# Substitutions in a minibinder against a bacterial DUF4065 protein

The target is a bacterial DUF4065 domain-containing protein.

Target sequence: METLGYDSLVIASYIEKKCKDNKFYDLNNTKIQKLLYCCYGSVLAIKNKRLCLEYPRAWQYGPVFPKVFKYFKKNKTFNKISPPEFQTDIKSILDMVIEFFGKFNSGQLSDWSHEEGSPWHSVIKLQGKKFGSFIPDEDIKDYFEHYVIEK

Starting binder: GVENPFTEEELIQVVKNLKKVAKKGKKKLKDDDSPQAKLIKKLADIAEKTKDEKEAVEKMKKAMEDFLESGEGSIMFVIGIVGYILLLSFL

Here is the predicted structure of the unmutated complex.
């Protein structure tokens, strides 16, 4: 799978910035992970590319990007990390995802990532793999793509 | 009733996006009986058959409300589905 090559931390920084711009003040580690996962899956489905170098992993409470999780736990913000200037098409996808999903709280978003048929559910419940296992990009892509209907 | 978490602008955009792909979407999801696929197919049918955008929005609100009241799915399914349809704006 081809990658856009971004550090996951610059994506998280962009998410934080856009949330602040939209007055979504309930940002916590859980919500950041959900929004990043939505961005990651959307870019996979629409562009057939990985958004960032870090792979999401199946943790107890859903998909997580561990580097981002650890950074936010320690620093409480990404304000020291400047997001890059994204290509127009990528920026438009990220902005839509963040602006639409960012208005919902972390609880509302978490049930969606755990549901039957999701890549997280497949790795943990159907395959019986341990928490911390990678969620395959192809499974994420197929899941998001199935419901994002092309013209 | 269930509180509608979506703006009128968002739902109008859902209608516009689905009008472009309703037949293809229903065909793609023909054999998918998941709660998400059932709702997408219902919304696609409304978009295809309802010429007036505001009327289509009201029918879609009703379909989403009925879906939630039936117990087939949760507000999370509805949020995800609306998000997926809005992503069509970028294809």
């Amino acid at each position: 799978m081809e990658t856009l090559g971004y550090d996951s931390l610059v994506i998280a920084s962009y998410i934080e910035k856009k949330c602040k711009d939209n007055k979504f003040y309930d940002l916590n580690n859980t919500k950041i992970q959900k929004l990043l996962y939505c961005c990651y899956g959307s870019v996979l489905a629409i562009k057939n590319k990985r958004l960032c170098l870090e792979y999401p992993r199946a943790w107890q409470y859903g998909p997580v990007f561990p580097k981002v999780f650890k950074y936010f736990k320690k620093n409480k913000t990404f304000n020291k990390i400047s997001p890059p200037e994204f290509q127009t098409d990528i920026k438009s996808i990220l902005d839509m995802v963040i602006e639409f999903f960012g208005k919902f709280n972390s609880g509302q978003l978490s049930d969606w990532s755990h549901e039957e048929g999701s890549p997280w559910h497949s790795v943990i419940k159907l395959q019986g793999k341990k928490f911390g296992s990678f969620i395959p990009d192809e499974d994420i892509k197929d899941y998001f793509e199935h419901y994002v209907i092309e013209k | 009733g269930v509180e509608n978490p979506f703006t009128e602008e968002e739902l109008i955009q859902v209608v516009k996006n689905l009008k472009k792909v309703a037949k293809k979407g229903k065909k793609k999801l023909k054999d998918d009986d998941s709660p998400q696929a059932k709702l997408i197919k219902k919304l696609a049918d409304i978009a295809e058959k309802t010429k007036d955008e505001k009327e289509a929005v009201e029918k879609m609100k009703k379909a989403m409300e009925d879906f939630l009241e039936s117990g087939e799915g949760s507000i999370m399914f509805v949020i995800g589905i609306v998000g997926y349809i809005l992503l069509l704006s970028f294809l």

All structures and binding changes here come from computational prediction, not measurement.

## The helix 4 face and flanking loops

The first mutant is D32→S + G83→L. In the binder, loop residue D32 hydrogen-bonds to target H146, while G83 on helix 4 grazes target M96, F100 and F101. Computed binding goes down sharply, and the starting design remains the current lead. No reliable complex emerges, so neither substitution can be singled out.

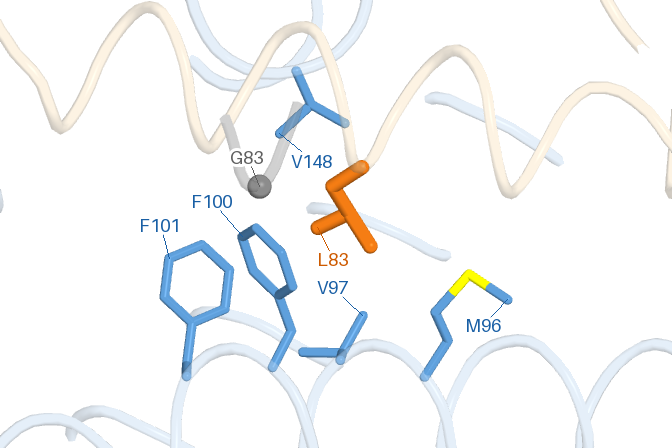
G83→L beside target M96, F100 and F101, with the old residue in gray, the new in orange and the target's in blue. Each close-up shows one of several predicted models, with close polar atoms joined by dashes; the description keeps to bonds found in a majority of the models.

D32→W + L87→F changes the same loop residue along with a helix 4 leucine lying against target S42, I46, M96 and V148. The pair is predicted to be strongly deleterious. Either ring might crowd its surroundings, but the binder's placement is too uncertain to tell.

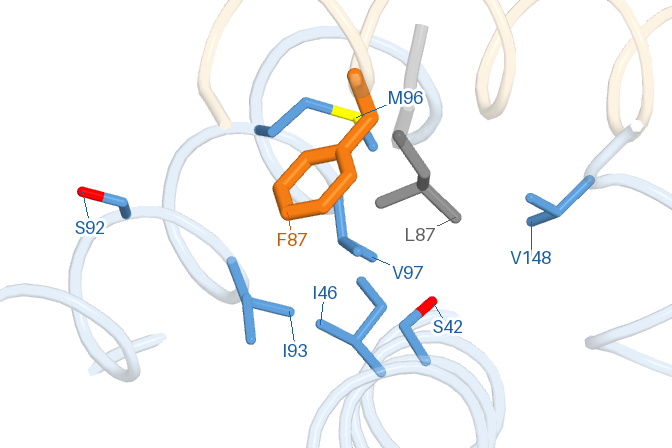
L87→F among target S42, I46, M96 and V148.

I79→A + Y84→M alters two helix 4 residues: I79 touches target F101 and F104, and Y84 meets target W112, F144, Y147 and V148. The predicted effect is neutral, and the mutant is set aside. A79 reaches target F100 and F104, while M84 trades W112 for F101, suggesting that neither original side chain is essential.

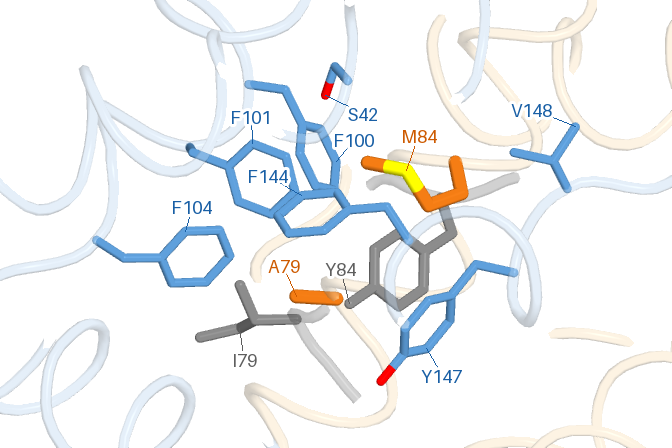
I79→A + Y84→M with target F100, F101, F104, F144 and Y147.

In A37→Y + F90→V, the helix 2 alanine starts out brushing target Y147, and the helix 4 phenylalanine rests on target S92, I93 and M96. Predicted affinity is far lower. Without a trustworthy bound structure, crowding by tyrosine and lost packing at valine both remain possible.

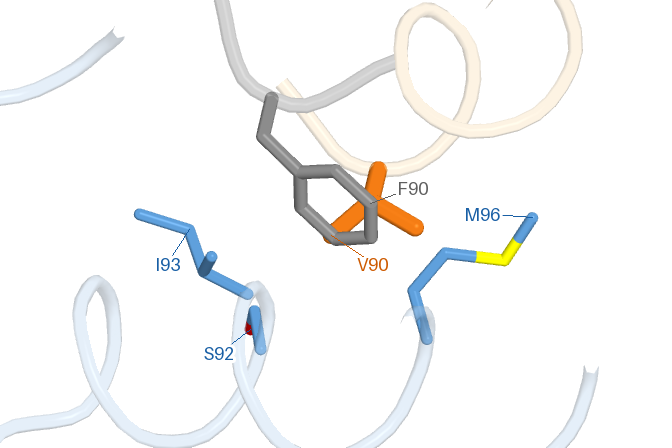
F90→V opposite target S92, I93 and M96.

I79→M + F90→L replaces the isoleucine against target F101 and F104 and the ring over target S92, I93 and M96. This ranks far below the current lead, with no dependable binding geometry. Both positions stay nonpolar, so shape presumably matters for at least one.

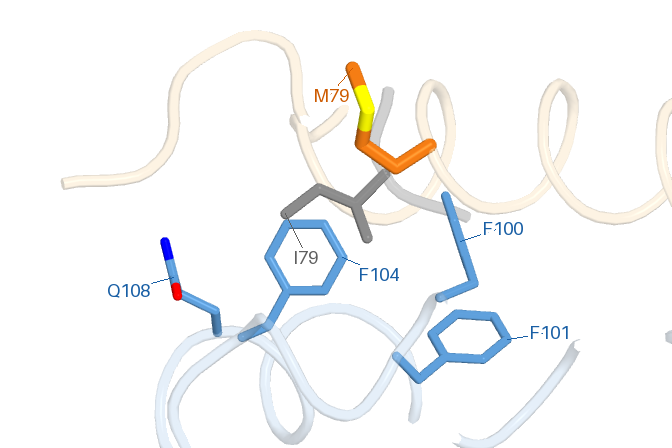
I79→M near target F100, F101, F104 and Q108.

P5→Y + I79→A changes two binder residues that touch target F104, one in the N-terminal loop and one on helix 4. The combination is computed to be favorable and becomes the current lead. Y5 keeps the F104 contact and adds a backbone hydrogen bond with target K103. A79 lies against target F100 and F104, and binder M76 now reaches F104 too. Tyrosine may supply the gain, though the earlier neutral alanine mutant also changed position 84, so the effects cannot be separated.

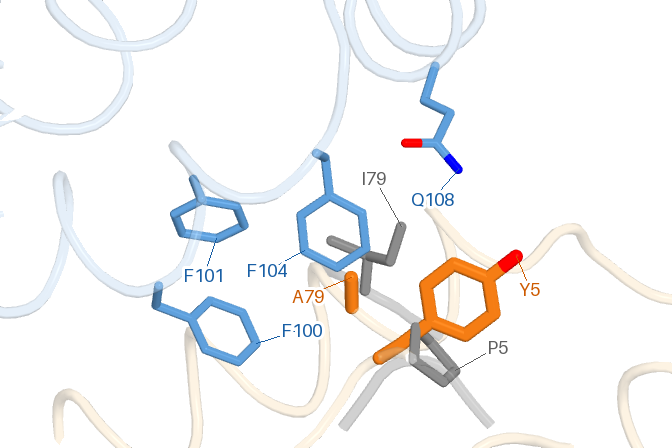
P5→Y + I79→A around target F100, F101 and F104.

## The middle of helix 4

A79→F + L88→W enlarges that alanine, beside target F100 and F104, and a leucine that only skims target V148 and I149. Computed binding falls steeply. The binder cannot be placed with confidence; one or both rings may be too large for the helix to seat.

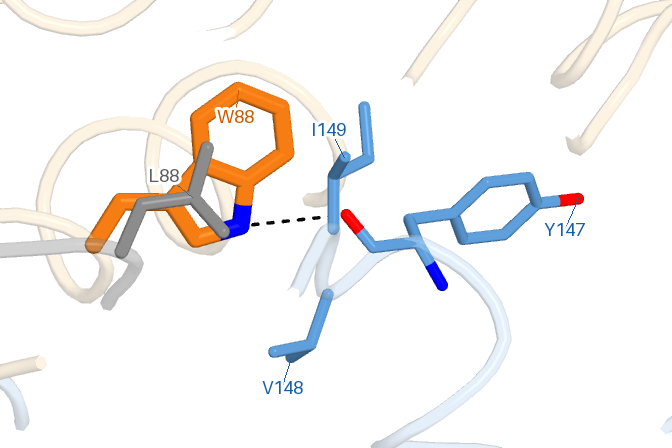
L88→W next to target Y147, V148 and I149.

Next comes F77→R + G83→F. In the current lead, F77 has no persistent partner, and G83 still makes only glancing contact with target M96, F100 and F101. Predicted affinity is much higher, and both substitutions carry forward. F83 nestles among target M96, V97, F100, F101 and F144, whereas R77 just reaches target E115. The ring probably fills a hydrophobic hollow that glycine leaves empty, although arginine's complementary charge may also help.

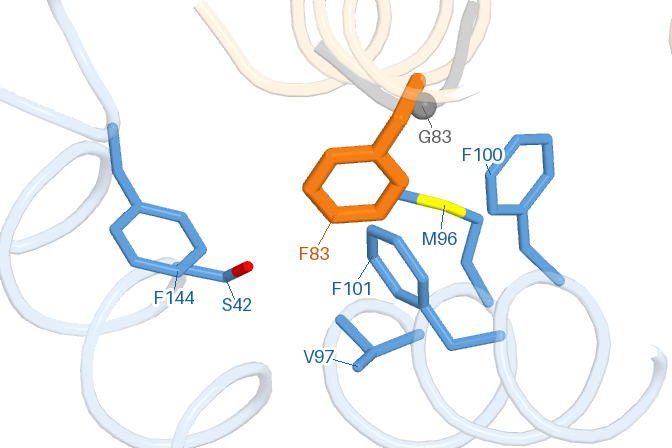
G83→F with target M96, V97, F100, F101 and F144.

With D32→S + Y84→L, the aspartate being replaced now lacks a stable target contact, while the tyrosine lies along target H146, Y147 and V148. The mutant ranks about level and is not kept. S32 remains unengaged, and L84 contacts target F144 and Y147, so another hydrophobic side chain seems adequate there. The tolerated serine also hints that L83 was the first mutant's problem, though the background differs.

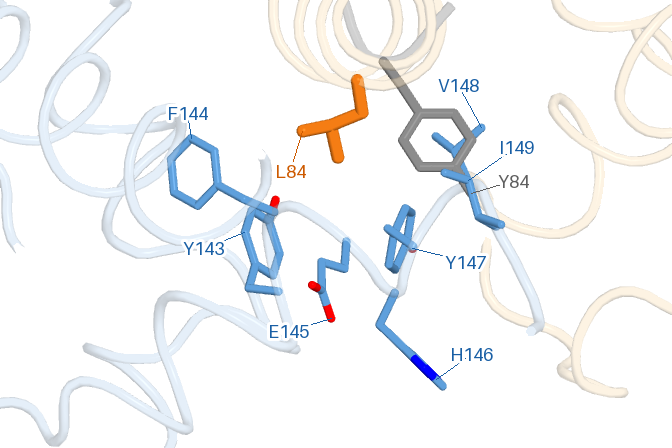
Y84→L alongside target F144, H146, Y147 and V148.

L86→H + L88→F exchanges leucines that touch target F100 and V148, respectively. It is computed to be very unfavorable. F88 still meets V148, but H86 finds no lasting partner, and binder F83 and F90 each lose some packing. Polar histidine may suit this oily edge poorly, or the larger residue at 88 may shift the helix.

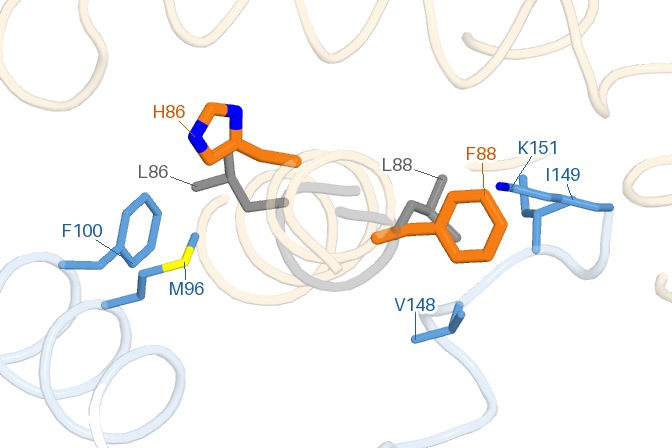
L86→H + L88→F near target M96, F100, V148 and I149.

## The aromatic patch and its margins

G80→H + Y84→M involves a helix 4 glycine with no consistent target contact and the tyrosine on target H146, Y147 and V148. Computed binding goes up, making this the current lead. H80 lies against target W112 and Y143 and hydrogen-bonds to Y143, including its backbone. M84 retains the tyrosine's partners and adds target F144. Histidine, a ring able to both pack and hydrogen-bond, looks the likelier contributor, but flexible methionine may help make room for it.

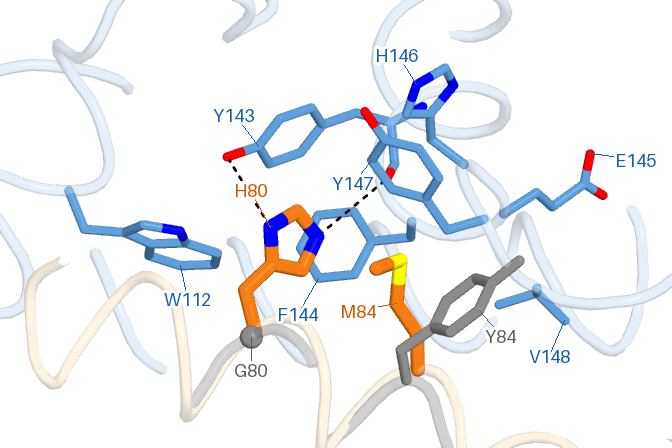
G80→H + Y84→M with target W112, Y143, F144 and Y147.

In G25→V + L86→S, the helix 1 glycine lightly contacts target I149, and the leucine covers target M96 and F100. Predicted affinity is essentially unchanged, so the current lead stands. V25 does not engage and S86 keeps only M96, while binder L87 and L88 pick up target I149. Position 86 apparently can accept a small polar residue, so polarity alone is unlikely to explain the H86 mutant.

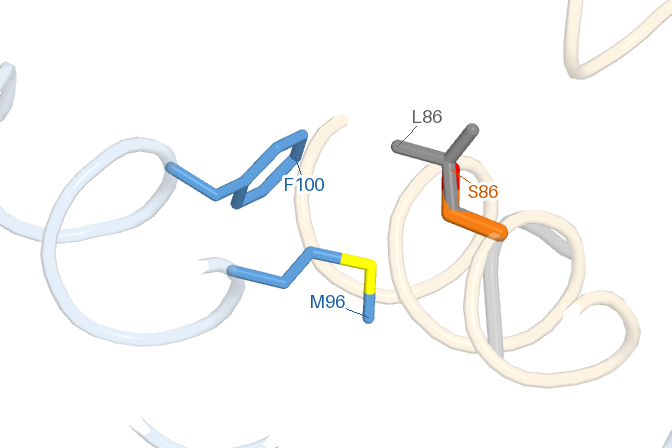
L86→S beside target M96 and F100.

## Along the target's helices

F83→T + F90→L removes two binder rings, the first contacting target S42, M96, V97, F100 and F101, the second target I46, S92, I93 and M96. The mutant ranks far lower. T83 retains only F100 and F101, L90 only S92 and I93, and binder H80 loses its bond to the target Y143 backbone. Reduced hydrophobic burial is the likely cost.

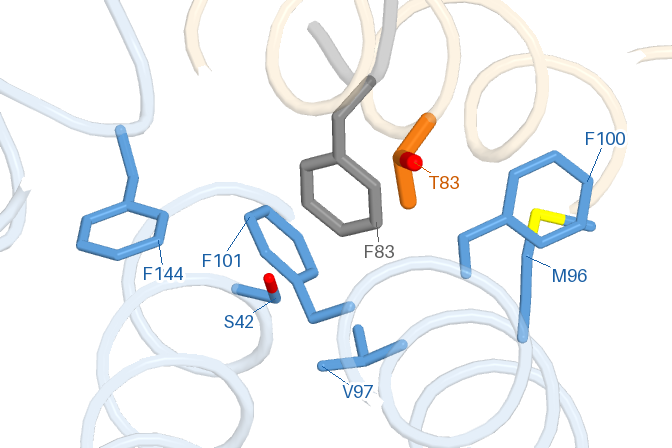
F83→T amid target S42, M96, V97, F100 and F101.

Q36→D + F90→L pairs the same change at 90 with replacement of a helix 2 glutamine resting on target Y147. This is predicted to be neutral and is not adopted. D36 loses Y147, while L90 holds target S92, I93 and M96. Since leucine seems sufficient here, suspicion for the earlier L90 losses falls mainly on T83 and M79.

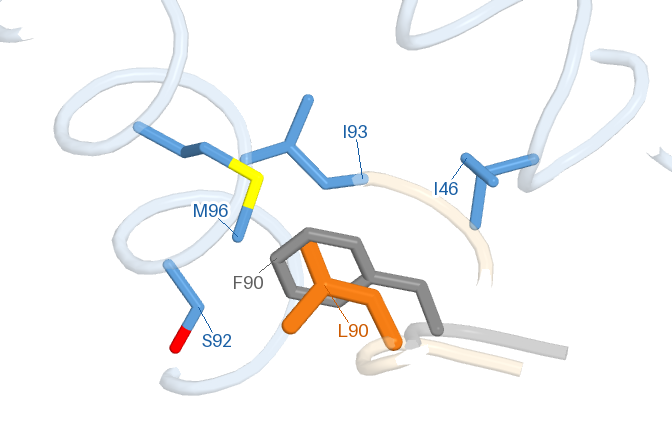
F90→L facing target I46, S92, I93 and M96.

M76→E + H80→I replaces a helix 4 methionine lying across target F101, F104, Q108 and W112, and the histidine engaging target W112 and Y143. Predicted affinity drops a long way. E76 keeps only Q108; I80 touches target F101 and W112 but lacks the Y143 hydrogen bonds. A charge among aromatic rings and the missing bonds could each contribute.

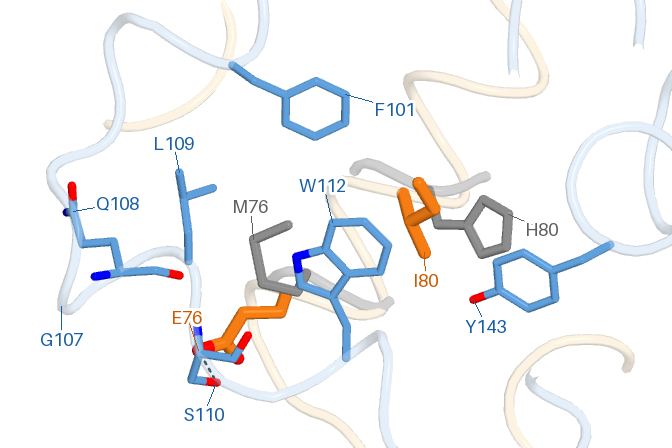
M76→E + H80→I with target F101, Q108, W112 and Y143.

## What the target wants

The best design carries P5→Y + F77→R + I79→A + G80→H + G83→F + Y84→M and ranks far above the start in predicted binding.

Its sequence: GVENYFTEEELIQVVKNLKKVAKKGKKKLKDDDSPQAKLIKKLADIAEKTKDEKEAVEKMKKAMEDFLESGEGSIMRVAHIVFMILLLSFL

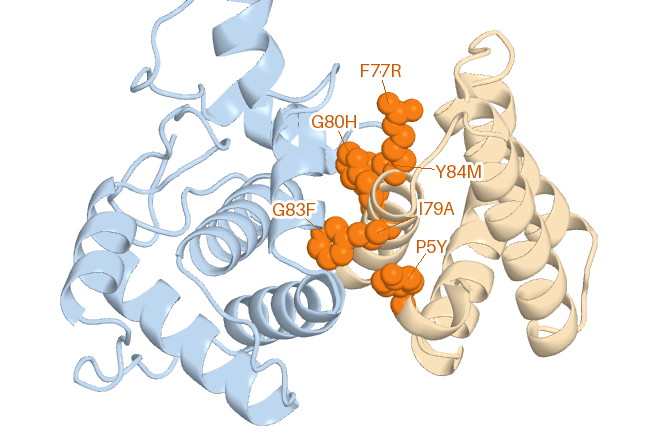
The whole complex, with the target pale blue, the binder pale orange and side chains that differ from the start as orange spheres.

The predictions favor a largely hydrophobic helix 4 with side chains sized to the target's surface. On the binder, that means phenylalanine at 83 for the hollow around target M96, V97, F100 and F101, histidine at 80 to hydrogen-bond with target Y143, and methionine at 76 across the neighboring aromatics. Position 79 appears to suit alanine, 84 accepts methionine, tyrosine or leucine, and 90 takes phenylalanine or leucine. At the rim, binder Y5 meets target K103 and F104, and binder E10 and R77 form salt bridges with target K103 and E115, respectively. Binder positions 32 and 36 seem to matter less.

The predictions disfavor mutants with methionine or phenylalanine at 79, leucine or threonine at 83, histidine at 86, aromatics replacing leucine at 87 or 88, valine at 90 alongside tyrosine at 37, or glutamate at 76 alongside isoleucine at 80. All these preferences come from paired substitutions, so each residue's share remains an inference.